Designing a nanobody against a DUF3173 protein

Our target is a DUF3173 domain-containing protein from Lactobacillaceae, possibly a single domain of it. The site spans helices and loops, mixing hydrophobic side chains with polar groups and exposed backbone.

Here is the target: MLVDKKMLMQLGFSGYKAGQIIHQCKLNLVADGHGFYANRKCGQVPLHAIVSLLGFNPFEDLAMVT

And here is our starting binder, a 121-residue nanobody: QVQLQESGGGLVQPGGSLRLSCAASGRTISTYSGSWFRQAPGKEREFVATANPSGTFLFYADSVQGRFTVSRDNAKNTVYLQMNSLKPEDTAVYYCAISVFESETSYRTYWGQGTQVTVSS

The predicted pose of the binder on its target:
Amino acid sequence: MLVDKKMLMQLGFSGYKAGQIIHQCKLNLVADGHGFYANRKCGQVPLHAIVSLLGFNPFEDLAMVT
Amino acid sequence: QVQLQESGGGLVQPGGSLRLSCAASGRTISTYSGSWFRQAPGKEREFVATANPSGTFLFYADSVQGRFTVSRDNAKNTVYLQMNSLKPEDTAVYYCAISVFESETSYRTYWGQGTQVTVSS
Repeated sequence: MLVDKKMLMQLGFSGYKAGQIIHQCKLNLVADGHGFYANRKCGQVPLHAIVSLLGFNPFEDLAMVT
Repeated sequence: QVQLQESGGGLVQPGGSLRLSCAASGRTISTYSGSWFRQAPGKEREFVATANPSGTFLFYADSVQGRFTVSRDNAKNTVYLQMNSLKPEDTAVYYCAISVFESETSYRTYWGQGTQVTVSS
């Protein structure tokens, strides 16, 4: 699943906060050897990078907490 | 297996401060982001804050920005949430969470049982 800034904003993050998430995910992916994400025009990151950064999956329902 | 235990909750007056701790056992969590959530009665659980492993990315919900500080002590396998300038709307059960990766794309999220924070005059 690829995630962009608009998808994060639909969850309730501000545009600034959503942008911070995408930017840091790209930096982390580059550090992990995925040089493709150094491209400033790449606006999408894989969901697992979001989960790694935030510590949770923001697209999961609240009922998934058990 | 990871077990997370929150502590530090309690009853405090508006404007007061509390420091929450999330102690992890069963696994070293120094390579995983630690996050905080809260859930008030009758409301959906909401994101509060995240600290990445090195503590160089500290990320906050808009509702707590400038009042709460997330931090970690990897030597103690613990994540913290310093809550200042507390308001009645901060009243909730606070949970910590981490996502443990078994591979680049395979992970499991662990949650603590929560600690109650009540802000009331």

We number sequentially along each chain, without an antibody scheme. Every structure and binding outcome here is computed, and none is measured. Each design adds mutations to the best one so far, which we call the template.

1. A quick pass on F101Q predicts weaker binding. In the template, the binder's CDR3 residue Phe101 rests against the target's His48, Val51 and Ser52. Glutamine finds no lasting contact, and the binder's Glu104 also lets go of target His34 and His48. New contacts elsewhere in CDR3 do not compensate, suggesting that this helix surface suits a broad, nonpolar ring.

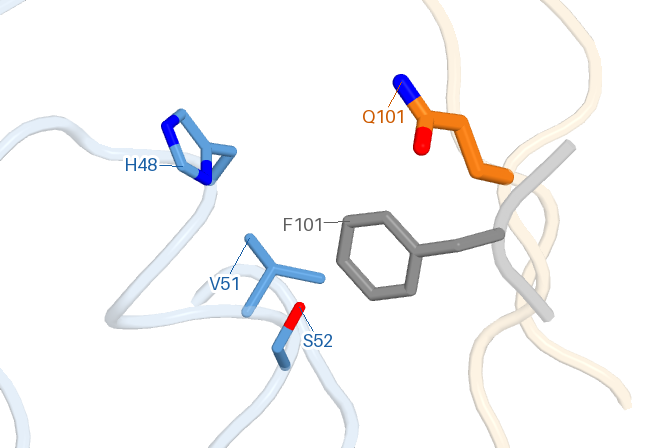
F101Q is shown with the old side chain in gray, the new one in orange, and target His48, Val51 and Ser52 in blue. The close-ups each come from a single predicted structure, whose polar contacts are dashed; the discussion ignores those that don't recur across predictions.

2. Computationally, the binder carrying S35P + F59I binds better than the template, and it takes over that role. In CDR1, Ser35 only grazes the target, whereas proline settles against its Gly55 and Phe56. In CDR2, Ile59 keeps target Phe13, Lys17 and Ile21 but gives up Gln20. The framework also gains contact with target Leu62 and Ala63, while losing one with Val65. Snugger hydrophobic packing is plausible, though we cannot credit either mutation alone.

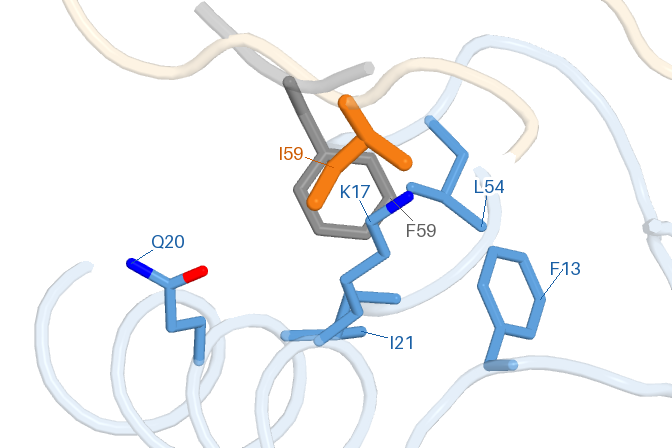
F59I appears among target Phe13, Lys17, Gln20, Ile21 and Leu54.

3. Given T50S + Y107R, the design is expected to fall far short of the template in binding. In CDR2, Ser50 keeps threonine's hydrogen bond to the backbone of target Leu54 but loses the packing. In CDR3, Tyr107 lies against target Val51 and hydrogen-bonds to Asn57; arginine trades these for salt bridges with Glu60 and Asp61. The charge pairs apparently cannot offset what the two mutations remove.

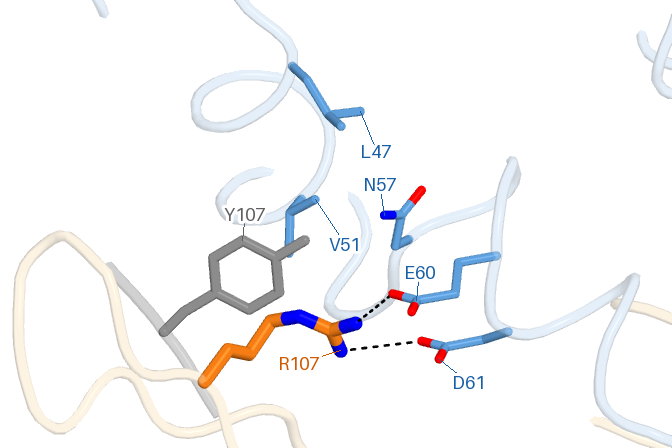
Y107R is drawn with target Val51, Asn57, Glu60 and Asp61.

4. A first look at S99E predicts much weaker binding. The binder's Ser99, in CDR3, hydrogen-bonds to the backbone of target Gly55 through both its side chain and its own backbone. Glutamate touches target Val51, Gly55 and Phe56, but loses those bonds and brings its negative charge near Asp61. Lost bonds, bulk and repulsion may all contribute.

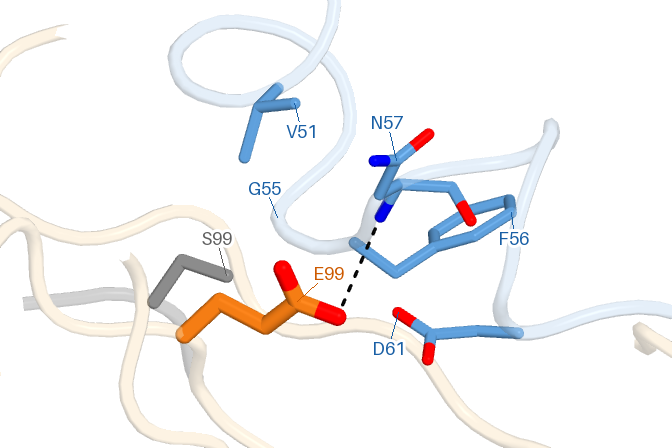
S99E sits beside target Val51, Gly55, Phe56 and Asp61.

5. In the computation, F57Y + F101T binds far less favorably than the template. In CDR2, Phe57 covers target Gln20, Ile21, Gln24 and Leu53, while tyrosine keeps only Gln24 and Leu53. Threonine at binder position 101, like glutamine earlier, has no stable hold on the target. Both mutations add polarity and shed packing, so either could explain the drop.

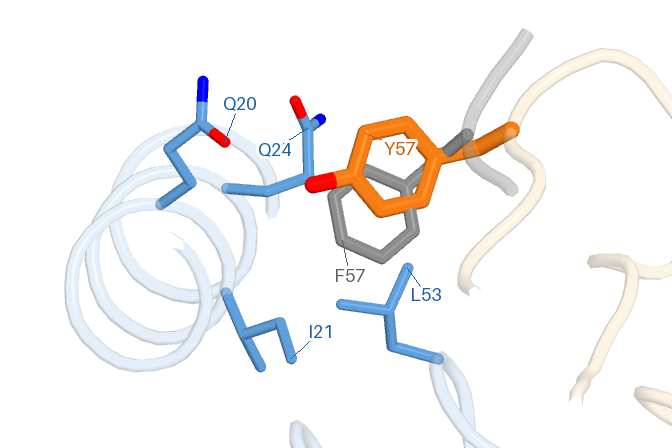
F57Y is shown against target Gln20, Ile21, Gln24 and Leu53.

6. With T105N + Y107R, we expect weaker binding than the template's. In CDR3, Thr105 leans on target His48, a contact that asparagine does not sustain. The binder's Arg107 again abandons target Val51 and Asn57, this time pairing with Glu60. Both arginine designs fare poorly, which casts suspicion on it, although each carries another mutation.

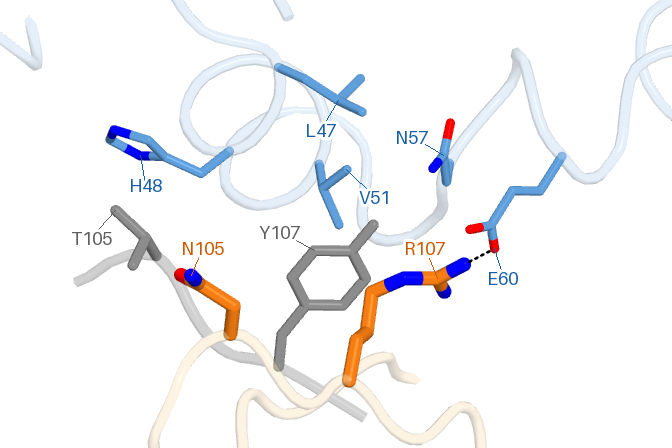
T105N + Y107R appears with target His48, Val51, Asn57 and Glu60.

7. On a quick pass, Y107L + T109I seems to hurt predicted binding. The binder's Leu107 still meets target Val51 but has no hydroxyl to offer Asn57. Position 109, also in CDR3, stays at the fringe, near target Asp61. The binder's Ser99 also loses its backbone pairing with target Gly55, so the cost may include a shift in how the loop sits.

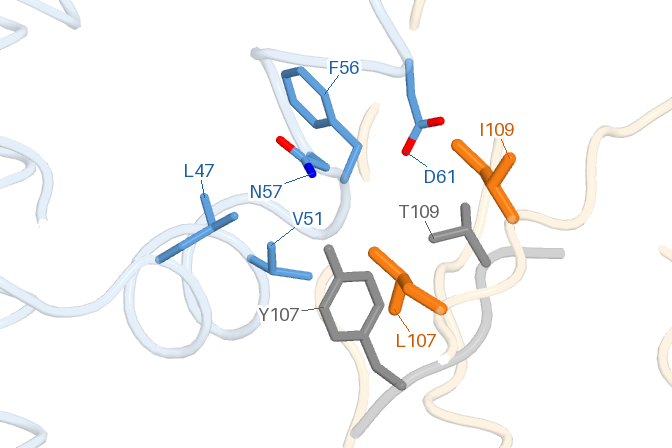
Y107L + T109I is drawn near target Val51, Phe56, Asn57 and Asp61.

8. Computationally, the binder carrying T50K + Y107F compares very unfavorably with the template. It cannot be placed reliably on the target, so we have no new contacts to read. From the template, we can guess that a long, charged lysine fits poorly where Thr50 meets target Leu54. Phenylalanine also lacks the hydroxyl for bonding to target Asn57.

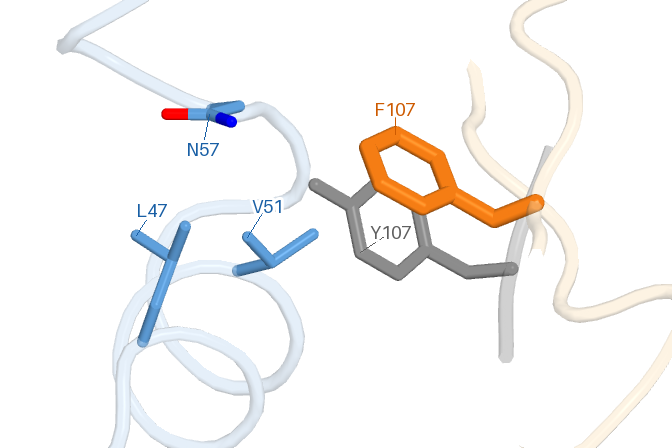
Y107F, laid onto the earlier design's pose, is shown with target Leu47, Val51 and Asn57.

9. Given E104R, the design is expected to bind about as well as the template, which we keep. In CDR3, Glu104 hydrogen-bonds to target His34 and, through its backbone, to His48. Arginine loses those bonds but still rests against His48. Since even a charge reversal is tolerated, the bonds probably contribute little overall.

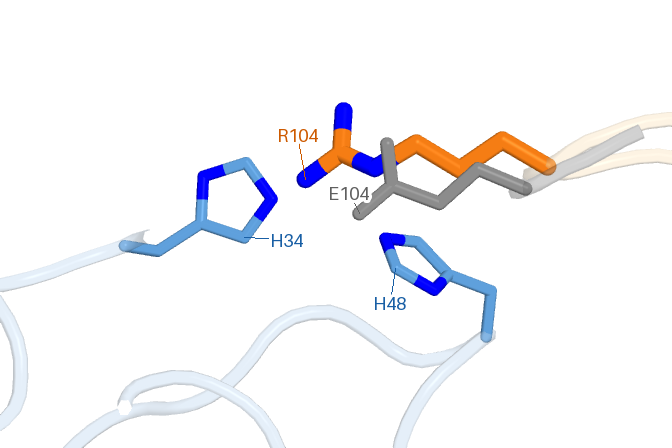
E104R sits next to target His34 and His48.

10. The quick prediction for F57A is a large loss of binding. Of the target surface under the binder's ring, alanine reaches only Gln24, leaving Gln20, Ile21 and Leu53. Framework contacts with target Leu62 go too, as does the contact between binder Ile59 and target Lys17. This mutation comes alone, so we have good reason to regard Phe57 as an anchor.

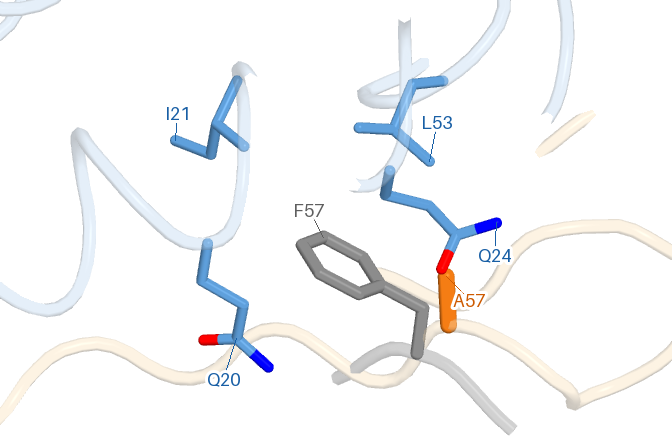
F57A appears with target Gln20, Ile21, Gln24 and Leu53.

11. As modelled, the binder with I59M binds more favorably and becomes the template, retaining S35P. Methionine meets the same target residues as isoleucine, namely Phe13, Lys17 and Ile21, while the binder's Phe57 now also reaches target Leu54. A flexible, unbranched side chain may let CDR2 settle more closely, though such similar contacts only partly explain the gain.

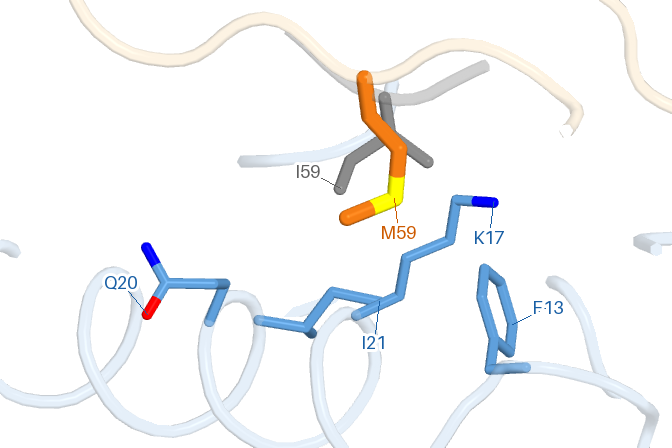
I59M is shown among target Phe13, Lys17, Gln20 and Ile21.

12. With I98L + F101M, binding is expected to fall short of the template's. Position 98, in CDR3, only brushes target Gly55 before and after. The binder's Met101 skims target His48 and leaves Val51 and Ser52, and its Glu104 loses hold of His48 too. Methionine is nonpolar, so the ring's shape may matter as well as its greasiness, although I98L could share the blame.

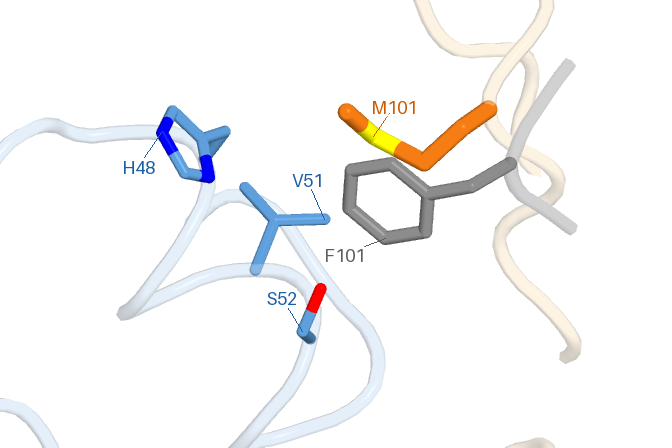
F101M is drawn beside target His48, Val51 and Ser52.

13. A quick pass on S33W predicts severe harm to binding. In CDR1, Ser33 hydrogen-bonds to the backbone of target Ser52 and Leu53. With tryptophan, no trustworthy arrangement of the complex emerges. A position so close to the target's main chain probably has no room for a large ring.

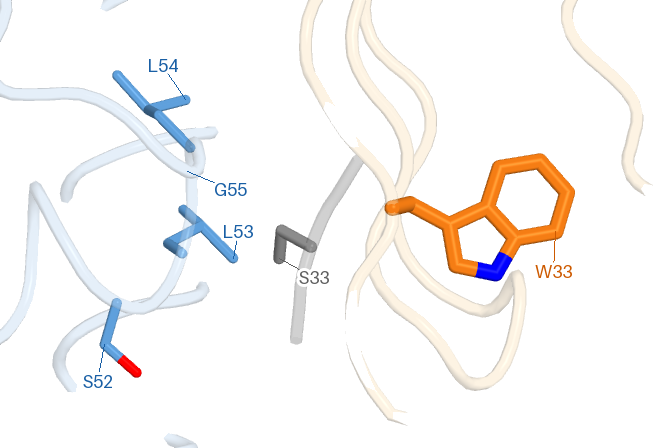
S33W appears alongside target Ser52, Leu53, Leu54 and Gly55.

14. Computationally, F57D + Y107V binds far worse than the template. Again the placement is too uncertain to interpret. Aspartate would put a charge where the binder's ring covers target Ile21, Leu53 and Leu54, and valine cannot reproduce tyrosine's hydrogen bond to target Asn57. The alanine result suggests that losing Phe57 could be enough by itself.

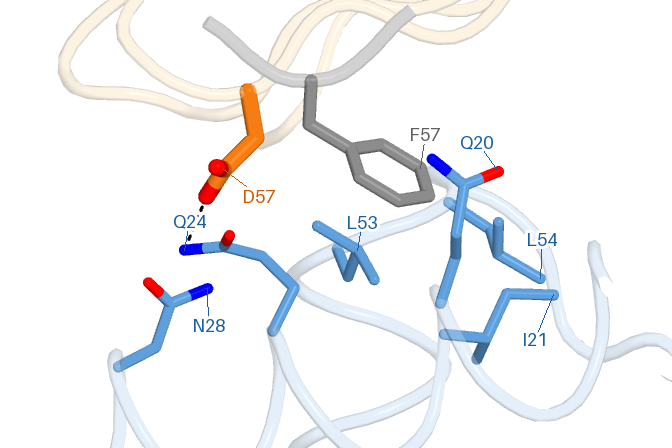
F57D is shown with target Gln20, Ile21, Gln24, Leu53 and Leu54.

15. Given N52L, we expect the design to trail the template in binding. In CDR2, Asn52 hardly reaches target Leu53, whereas leucine presses against both Leu53 and Gln24. Elsewhere, the binder's Asp62 loses a backbone hydrogen bond with target Thr66. The local contacts do not explain the decline, so added packing is no guarantee of improvement.

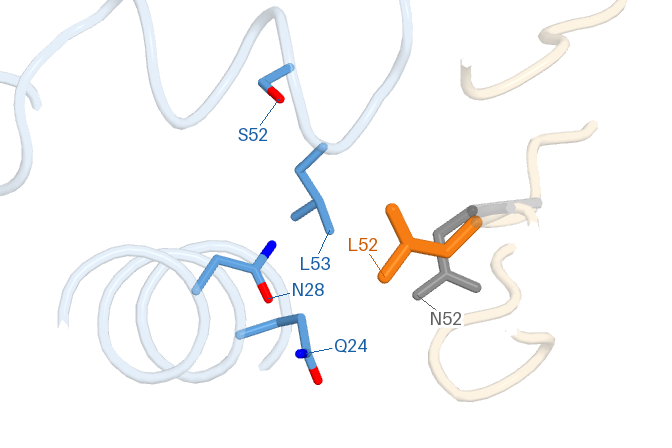
N52L sits near target Gln24, Asn28, Ser52 and Leu53.

16. A first look at N52G + S99H predicts much poorer binding. The binder's Gly52 stays marginal to target Leu53. Its His99 keeps a hydrogen bond to the backbone of target Gly55 and adds contact with Val51 and Phe56, but its Phe57 slips off target Ile21 and Leu54. As with glutamate, bulk at position 99 may disturb the fit, though glycine could also loosen CDR2.

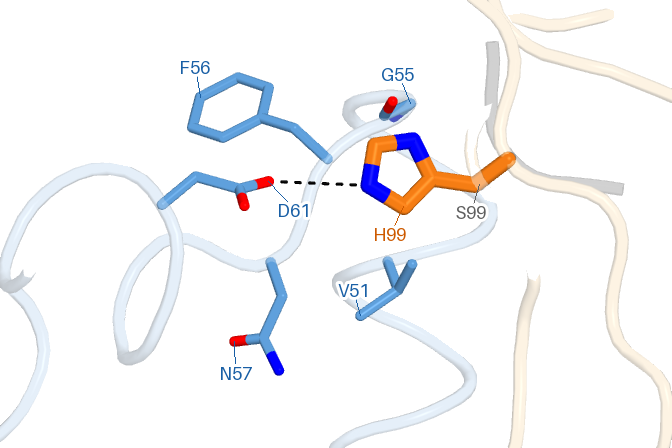
S99H is drawn with target Val51, Gly55, Phe56 and Asn57.

Our best design overall is design 11, which differs from the start by S35P + F59M and is predicted to bind far better, with a confidently modelled interface.

Here is its sequence: QVQLQESGGGLVQPGGSLRLSCAASGRTISTYSGPWFRQAPGKEREFVATANPSGTFLMYADSVQGRFTVSRDNAKNTVYLQMNSLKPEDTAVYYCAISVFESETSYRTYWGQGTQVTVSS

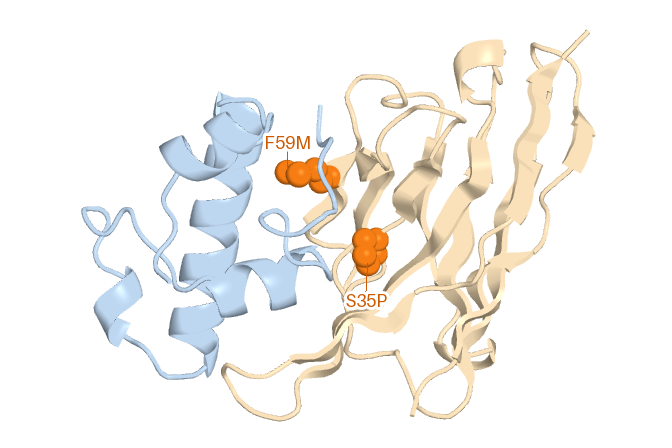
The whole final complex shows the target in pale blue, the binder in pale orange, and the side chains changed by S35P + F59M as orange spheres.

So what does this target want? The predictions favor phenylalanine at two binder positions: 57, over target Ile21, Gln24 and Leu53, and 101, over target His48, Val51 and Ser52. They favor methionine at 59, against target Phe13, Lys17 and Ile21. Proline at 35 sits well against target Gly55 and Phe56, though its effect is never isolated.

Along the target's backbone from Ser52 to Gly55, they favor small hydrogen-bonding side chains, namely the binder's Ser33, Ser99 and probably Thr50. Its Tyr107 also looks worth keeping, although it changes only alongside other mutations, while position 104 accepts either glutamate or arginine. The predictions advise against bulk at 33 or 99, leucine at 52, negative charge near target Asp61, and giving up either phenylalanine anchor.